Q: The target is a STAS/SEC14 domain-containing protein from Hyphomicrobiales: MFEIVSTFGDNILAFRHRGPVTDSEFVAIADMVADLPRRGDVLLLLDWVGIKDWAFSAPGGDALLAWRRAAKTIRRIAIVHDPRLNRPAAWLGAVMRQEGVIVRSWRPQHAALAATWLQTDVS

The starting nanobody, numbered sequentially, is: EVQLVESGGGLVQPGGSLTLSCAASGFTSGYRLDAWYRQAPGKKRELVAYILSDGRTNYMKSVKGRFTISRDNAKNSVYLQMNSLRAEDTAVYYCAAFIPARSRRYWGQGTLVTVSS

This is the structural model for those sequences.
């Protein structure tokens, strides 16, 4: 299950997961971001520290299409995760970079640096 | 100030139908994603369906083809039409609204649906 949090600052759209991740929730986040009335200026933080279970097989075409649509609203993504989630993070990073989004993964102890990096205007 | 109130839960036989309603109040204009979740006894709360601002919908696999989410913007209400109900659909159903601009997700109180012969 996920929630939207303000912990990382008011200008960062942050989703925090707790417990298992479902494919439906992973797609729903992308659909929500894609539906925003903003283009190319969203700073997205995905907090995966609380994920308990995610049996990553290559996500289906629904996830690919949803995140490609979301890419049009996103400037940057910070993914905060431990090494157990390297594969889903790499998948999302590859998809989003192909769409021109700047993506970086961060270890949990560096979450505050991830938030600062999101707000920095660099390529 | 934002309130979500579910109604329409009850006891229904397998194969039956039920319509859940979610009345929303305290919202201003702006982006909102409306969703239904459910929680069966001893299980984790799970996303059932959501509806986007342009009317696109999505469903969890076990309910696709049986459940329909819809929205009436004039009444500020969201509905879940549940058809071909099964025992495994027994759960407390929650309305949810995600408002990214406010960094918030709002829940209703839940409505119990029991599917039993």
């Amino acid at each position: 299950m996920f929630e939207i949090v303000s912990t990382f600052g008011d200008n960062i759209l942050a989703f925090r997961h707790r417990g298992p991740v479902t494919d439906s929730e992973f797609v729903a986040i992308a659909d929500m971001v894609a539906d925003l009335p903003r283009r190319g200026d969203v700073l997205l933080l995905l907090d995966w520290v609380g994920i308990k279970d995610w049996a990553f097989s290559a996500p289906g075409g629904d996830a690919l299409l949803a995140w490609r649509r979301a890419a049009k609203t996103i400037r940057r993504i910070a993914i905060v995760h431990d090494p157990r989630l390297n594969r889903p993070a790499a998948w999302l990073g590859a998809v989003m970079r192909q769409e021109g989004v700047i993506v970086r993964s961060w270890r949990p102890q560096h979450a505050a640096l991830a938030a600062t990096w999101l707000q920095t205007d660099v390529s | 100030e934002v309130q979500l109130v579910e109604s329409g839960g009850g006891l229904v036989q397998p194969g039956g139908s039920l319509t859940l309603s979610c009345a929303a109040s305290g919202f201003t204009s702006g982006y909102r994603l409306d969703a239904w979740y459910r929680q069966a006894p001893g299980k984790k709360r799970e996303l059932v369906a959501y509806i986007l601002s342009d009317g696109r919908t999505n469903y969890m696999k076990s309910v696709k083809g049986r459940f329909t989410i819809s929205r009436d913007n004039a009444k500020n209400s969201v509905y879940l039409q549940m058809n071909s109900l099964r025992a495994e659909d027994t759960a407390v159903y929650y309305c949810a609204a995600f408002i990214p601009a406010r960094s918030r997700r709002y829940w209703g109180q839940g409505t119990l649906v029991t599917v039993s012969s």

A: All structures and outcomes here are computed predictions, plausible but untested by experiment.

Q: What does S53->N/P100->L do to the binder?

A: S53 in CDR2 hydrogen-bonds to target D35, and P100 in CDR3 rests against target I4 and L36. The predicted effect is strongly negative. No reliable binding pose emerges, perhaps because larger side chains crowd these sites, though neither mutation can be blamed alone.

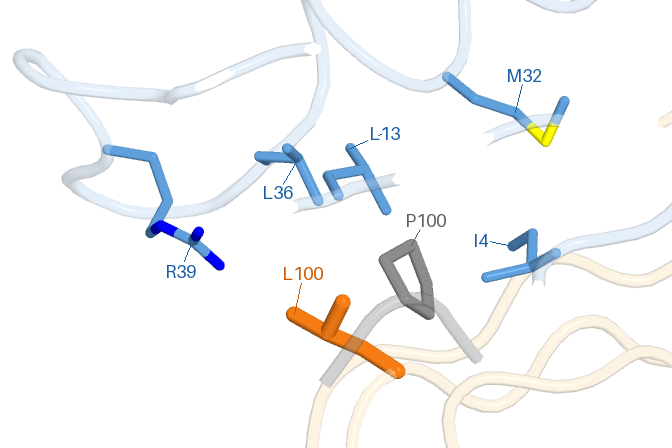
P100->L is shown near target I4, L13, M32 and L36, with the old side chain gray, the new one orange and target residues blue. Dashes in these pictures mark polar contacts in a single prediction; the description keeps to bonds found in a majority of the models.

Q: What about R105->D in CDR3?

A: R105 touches target M1 and hydrogen-bonds to the F2 backbone. Predicted binding is improved, making this the running best. D105 instead lies against target E3 and bonds to the I4 backbone. A short polar side chain may fit this strand better, despite the like charge of E3. Binder Y31 and P100 also gain contacts with target P37 and L13, respectively, while S53 loses a bond to target D35.

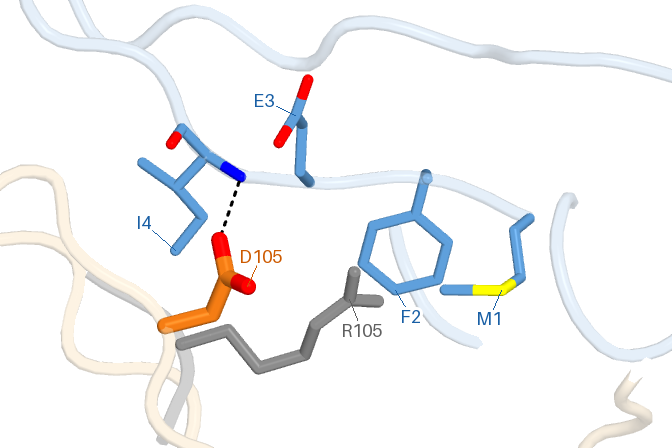
R105->D is shown beside target M1, F2, E3 and I4.

Q: With D105 kept, how does Y50->P/L52->V/N58->W fare?

A: In CDR2, Y50 contacts the target helix at A28 and hydrogen-bonds to D31. L52 also meets target D31, which N58 only grazes. Predicted binding falls sharply, with no dependable pose. Proline removes the tyrosine's ring and hydroxyl and may distort the backbone, but the other mutations could contribute.

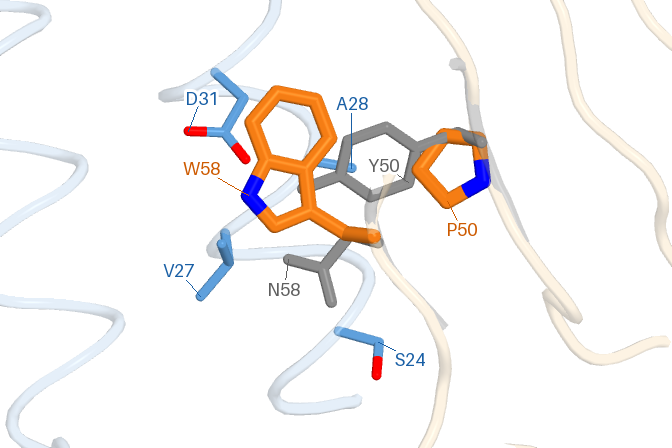
Y50->P/N58->W is overlaid on the earlier pose near target V27, A28 and D31.

Q: And Y50->M/L52->R/S103->Y?

A: Y50 and L52 meet the target helix around D31, while S103 in CDR3 touches target S6. This step has a large negative predicted effect. The binder cannot be placed with confidence. Methionine cannot replace the tyrosine's hydrogen bond, which is one possible cause among several.

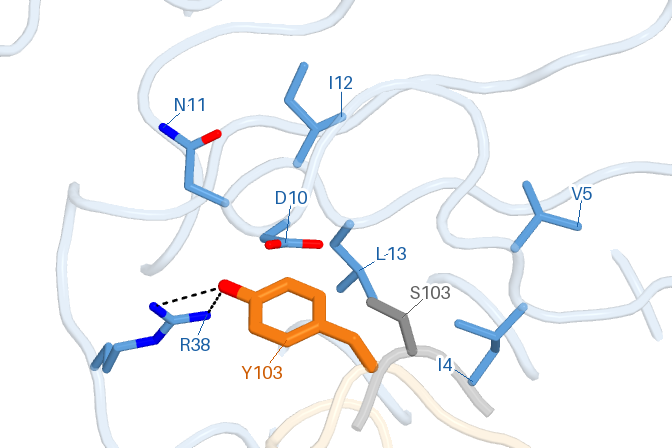
S103->Y is shown near target V5, D10 and I12.

Q: What happens with F98->L alone?

A: F98 in CDR3 nestles among target F2, I4 and M32. Predicted binding is greatly reduced. Leucine reaches only M32, and binder D105 loses its hold on target E3 and I4. The aromatic ring seems necessary to span the hydrophobic patch between strand and helix.

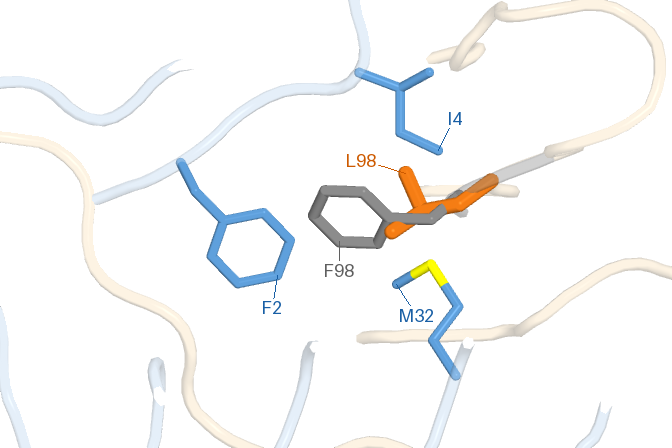
F98->L is shown with target F2, I4 and M32.

Q: How about Y31->A/L52->V?

A: Y31 in CDR1 lies across target M32, D35, L36 and P37, bonding to the M32 backbone, and L52 touches target D31. The predicted effect is positive, so both mutations join the running best. A31 touches only target D35, while V52 meets both D31 and D35. Binder R56 gains a bond to the target D31 backbone, and binder L33 reaches target A28. Smaller side chains may let the binder settle against the helix, though their separate effects are unknown.

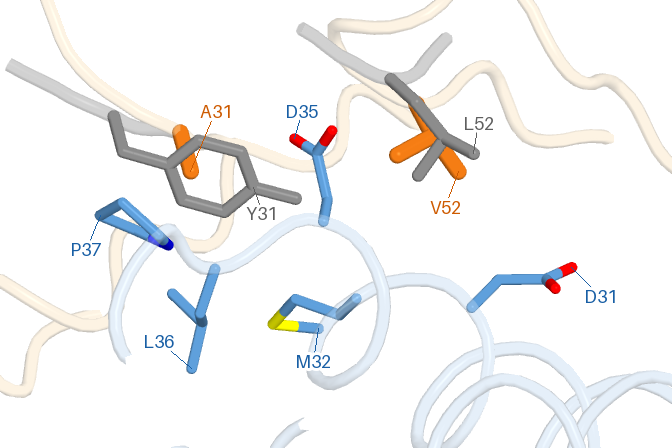
Y31->A/L52->V is shown along target D31, M32, D35, L36 and P37.

Q: From there, what does A31->K/L33->F/D105->W do?

A: A31 touches target D35, L33 sits on target A28 and M32, and D105 bonds to the target I4 backbone. Predicted binding drops steeply. K31 forms a salt bridge with target D35 and F33 keeps the leucine's partners, but W105 gives up the backbone bond and lies on target F2, which binder F98 no longer touches. Disturbed CDR3 packing may outweigh the new salt bridge.

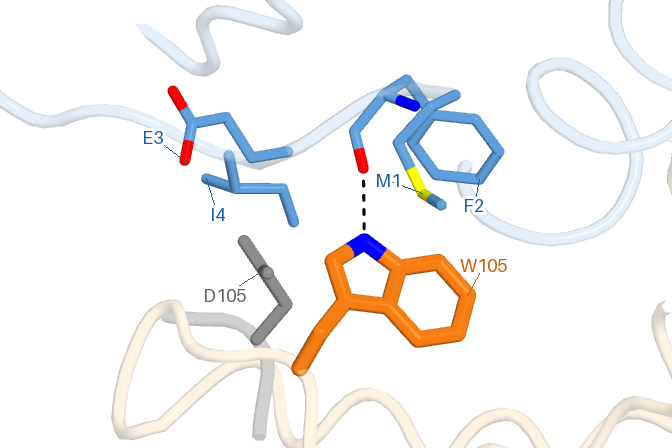
D105->W is shown beside target M1, F2, E3 and I4.

Q: What of G30->S/A31->Y/S103->K?

A: G30 has no stable partner, A31 meets target D35, and S103 meets target S6. Predicted binding improves, and this becomes the running best. S30 still has no steady contact, and the restored Y31 lies on target L36 and P37. K103 keeps the S6 contact and hydrogen-bonds to the target backbone at D10 and I12. Lysine's length and amino group plausibly suit this loop's carbonyls, although the step does not isolate its contribution.

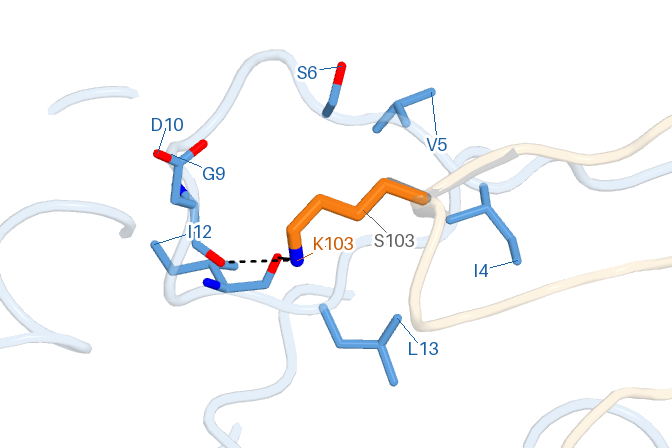
S103->K is shown near target S6, D10 and I12.

Q: With those carried forward, how does Y50->V/R104->I do?

A: Y50 engages target A28 and D31, whereas R104 in CDR3 merely brushes target I4. The effect on predicted binding is severely negative, and no pose is convincing. Every replacement of Y50 so far has this result, suggesting that its ring and hydroxyl matter, though it is never mutated alone.

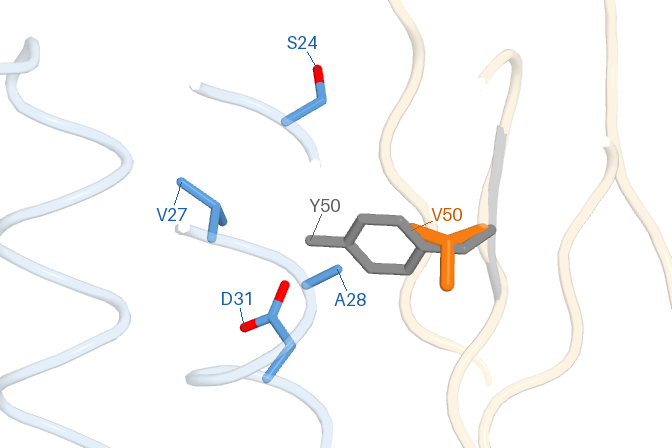
Y50->V is overlaid on the earlier pose near target A28 and D31.

Q: And Y31->N/P100->S/K103->D?

A: Y31 covers target L36 and P37, P100 sits among target I4, L13, M32 and L36, and K103 bonds to the target loop. Predicted binding is much reduced, leaving the pose unresolved. Polar replacements probably sacrifice hydrophobic packing, while aspartate cannot donate lysine's hydrogen bonds and may repel target D10.

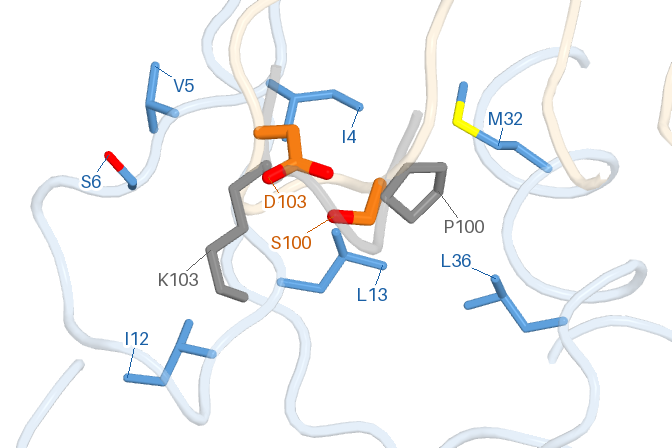
P100->S/K103->D is overlaid on the earlier pose near target I4, S6, I12 and L36.

Q: What does D105->N change?

A: D105 bonds to the target I4 backbone, close to the negative charge of target E3. Predicted binding is essentially unchanged, so the running best keeps D105. Asparagine retains the bond and rests against target E3 and I4, while binder F98 loses its I4 contact. Size and hydrogen bonding appear to count for more here than charge.

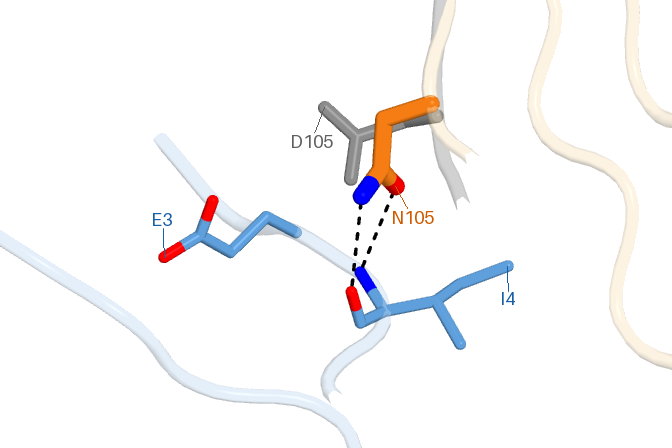
D105->N is shown with target E3 and I4.

Q: How about L33->Y/D105->E?

A: L33 contacts target A28 and M32, and D105 contacts target E3 and I4. A large loss of predicted binding follows. Both replacements keep those contacts, and Y33 also reaches target F2, but binder P100 parts from target L13. Extra bulk may strain the fit, though the contacts do not explain so large a loss.

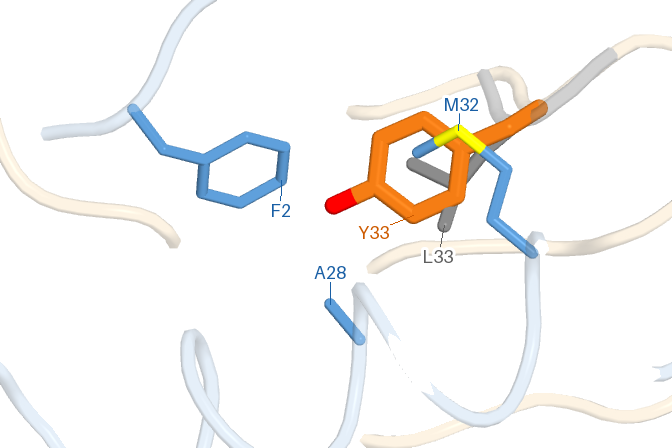
L33->Y is shown among target F2, A28 and M32.

Q: What is the effect of P100->A/R104->S/D105->S?

A: P100 fills the target's hydrophobic patch, R104 skims target I4, and D105 bonds to that residue's backbone. Predicted binding is reduced. S105 preserves the bond and S104 remains marginal, but A100 hardly reaches target I4, L13 and L36, and binder F98 loses I4. Thinner hydrophobic packing is a likely contributor.

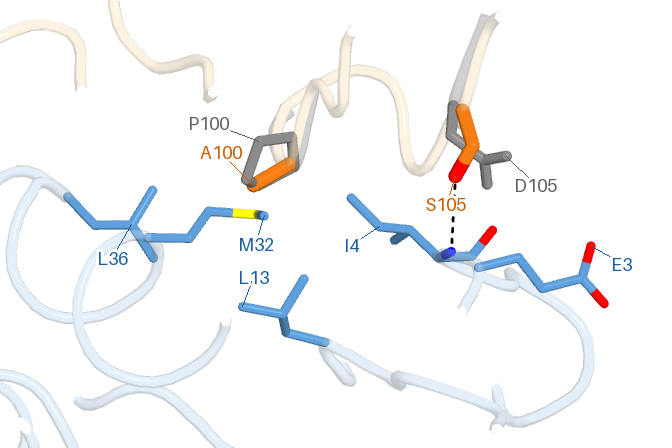
P100->A/D105->S is shown with target E3, I4, L13, M32 and L36.

Q: And V52->F/S53->G in CDR2?

A: V52 rests on target D31 and D35, and S53 bonds to D35 through both backbone and side chain. The predicted effect is heavily negative, with no trustworthy pose. Phenylalanine may be too bulky beside the helix, while glycine removes a hydroxyl and may loosen the loop.

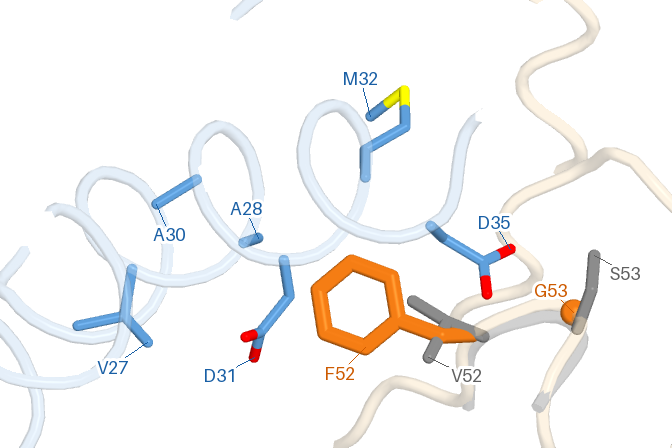
V52->F/S53->G is overlaid on the earlier pose near target D31 and D35.

Q: How does L33->I/D54->G compare?

A: L33 touches target A28 and M32, while D54 bonds through its backbone to target D35 despite their like charges. This step reduces predicted binding. Those contacts survive and the charge conflict disappears, but binder S53 loses a bond to target D35. Glycine's flexibility or isoleucine's branching might shift the fit.

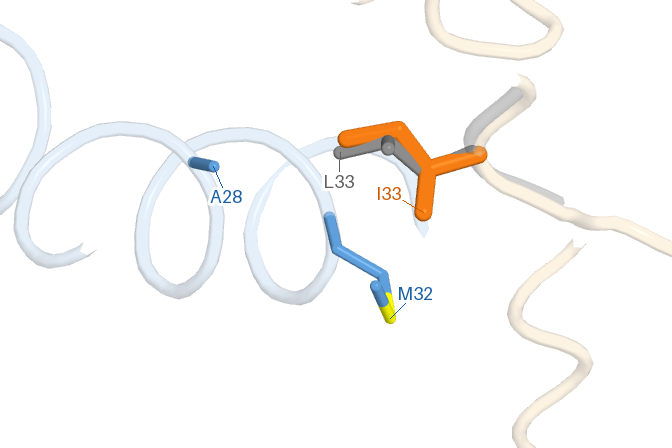
L33->I is shown against target A28 and M32.

Q: What about Y31->L/D105->W?

A: Y31 lies on target L36 and P37, and D105 on target E3 and I4. Predicted binding is far weaker. L31 touches target D35 instead, and W105 moves to target M1 and F2, bonding to the F2 backbone. Binder L33 and V52 each lose a helix contact. Tryptophan may push the binder out of position, though it again has an accompanying mutation.

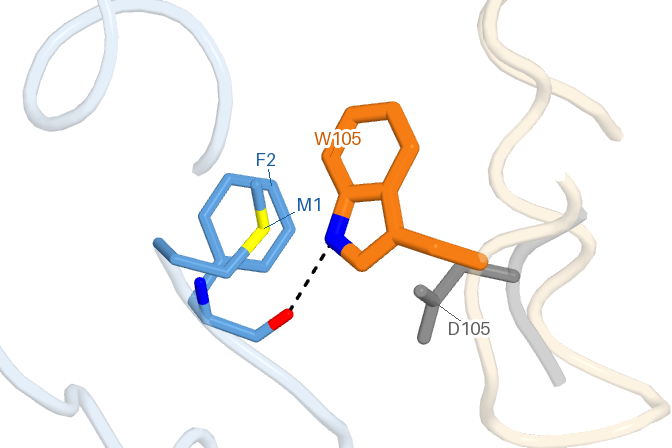
D105->W is shown near target M1 and F2, with the old binder overlaid on the new pose.

Q: Which design is best overall?

A: The one carrying G30->S/L52->V/S103->K/R105->D, with a confidently modelled interface and predicted binding greatly improved over the start: EVQLVESGGGLVQPGGSLTLSCAASGFTSSYRLDAWYRQAPGKKRELVAYIVSDGRTNYMKSVKGRFTISRDNAKNSVYLQMNSLRAEDTAVYYCAAFIPARKRDYWGQGTLVTVSS

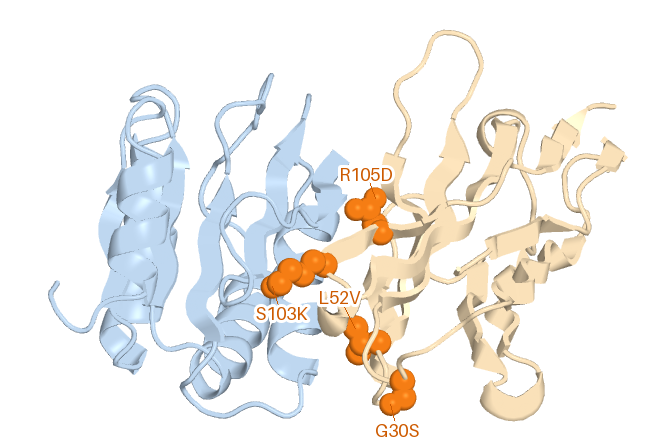
The whole complex is shown with the target pale blue, the binder pale orange and side chains that differ from the start as orange spheres.

Q: What does this target want from a binder?

A: The predictions favor a hydrophobic center, with aromatic F98 and compact P100 covering target F2, I4, L13, M32 and L36, and binder L33 alongside. Along the target helix, they favor Y50 bonding to D31, a modest side chain such as valine at binder position 52, and S53 bonding to target D35. Binder position 31 accommodates tyrosine or alanine, depending on its company.

In CDR3, they favor a long hydrogen-bond donor such as lysine at 103 for the target loop, and aspartate or asparagine at 105 for the target I4 backbone. They disfavor shrinking F98 to leucine. With less certainty, because those mutations come in groups, they also disfavor replacing binder L33, Y50 or P100, adding bulk at 52 or 105, and putting glycine at 53 or 54.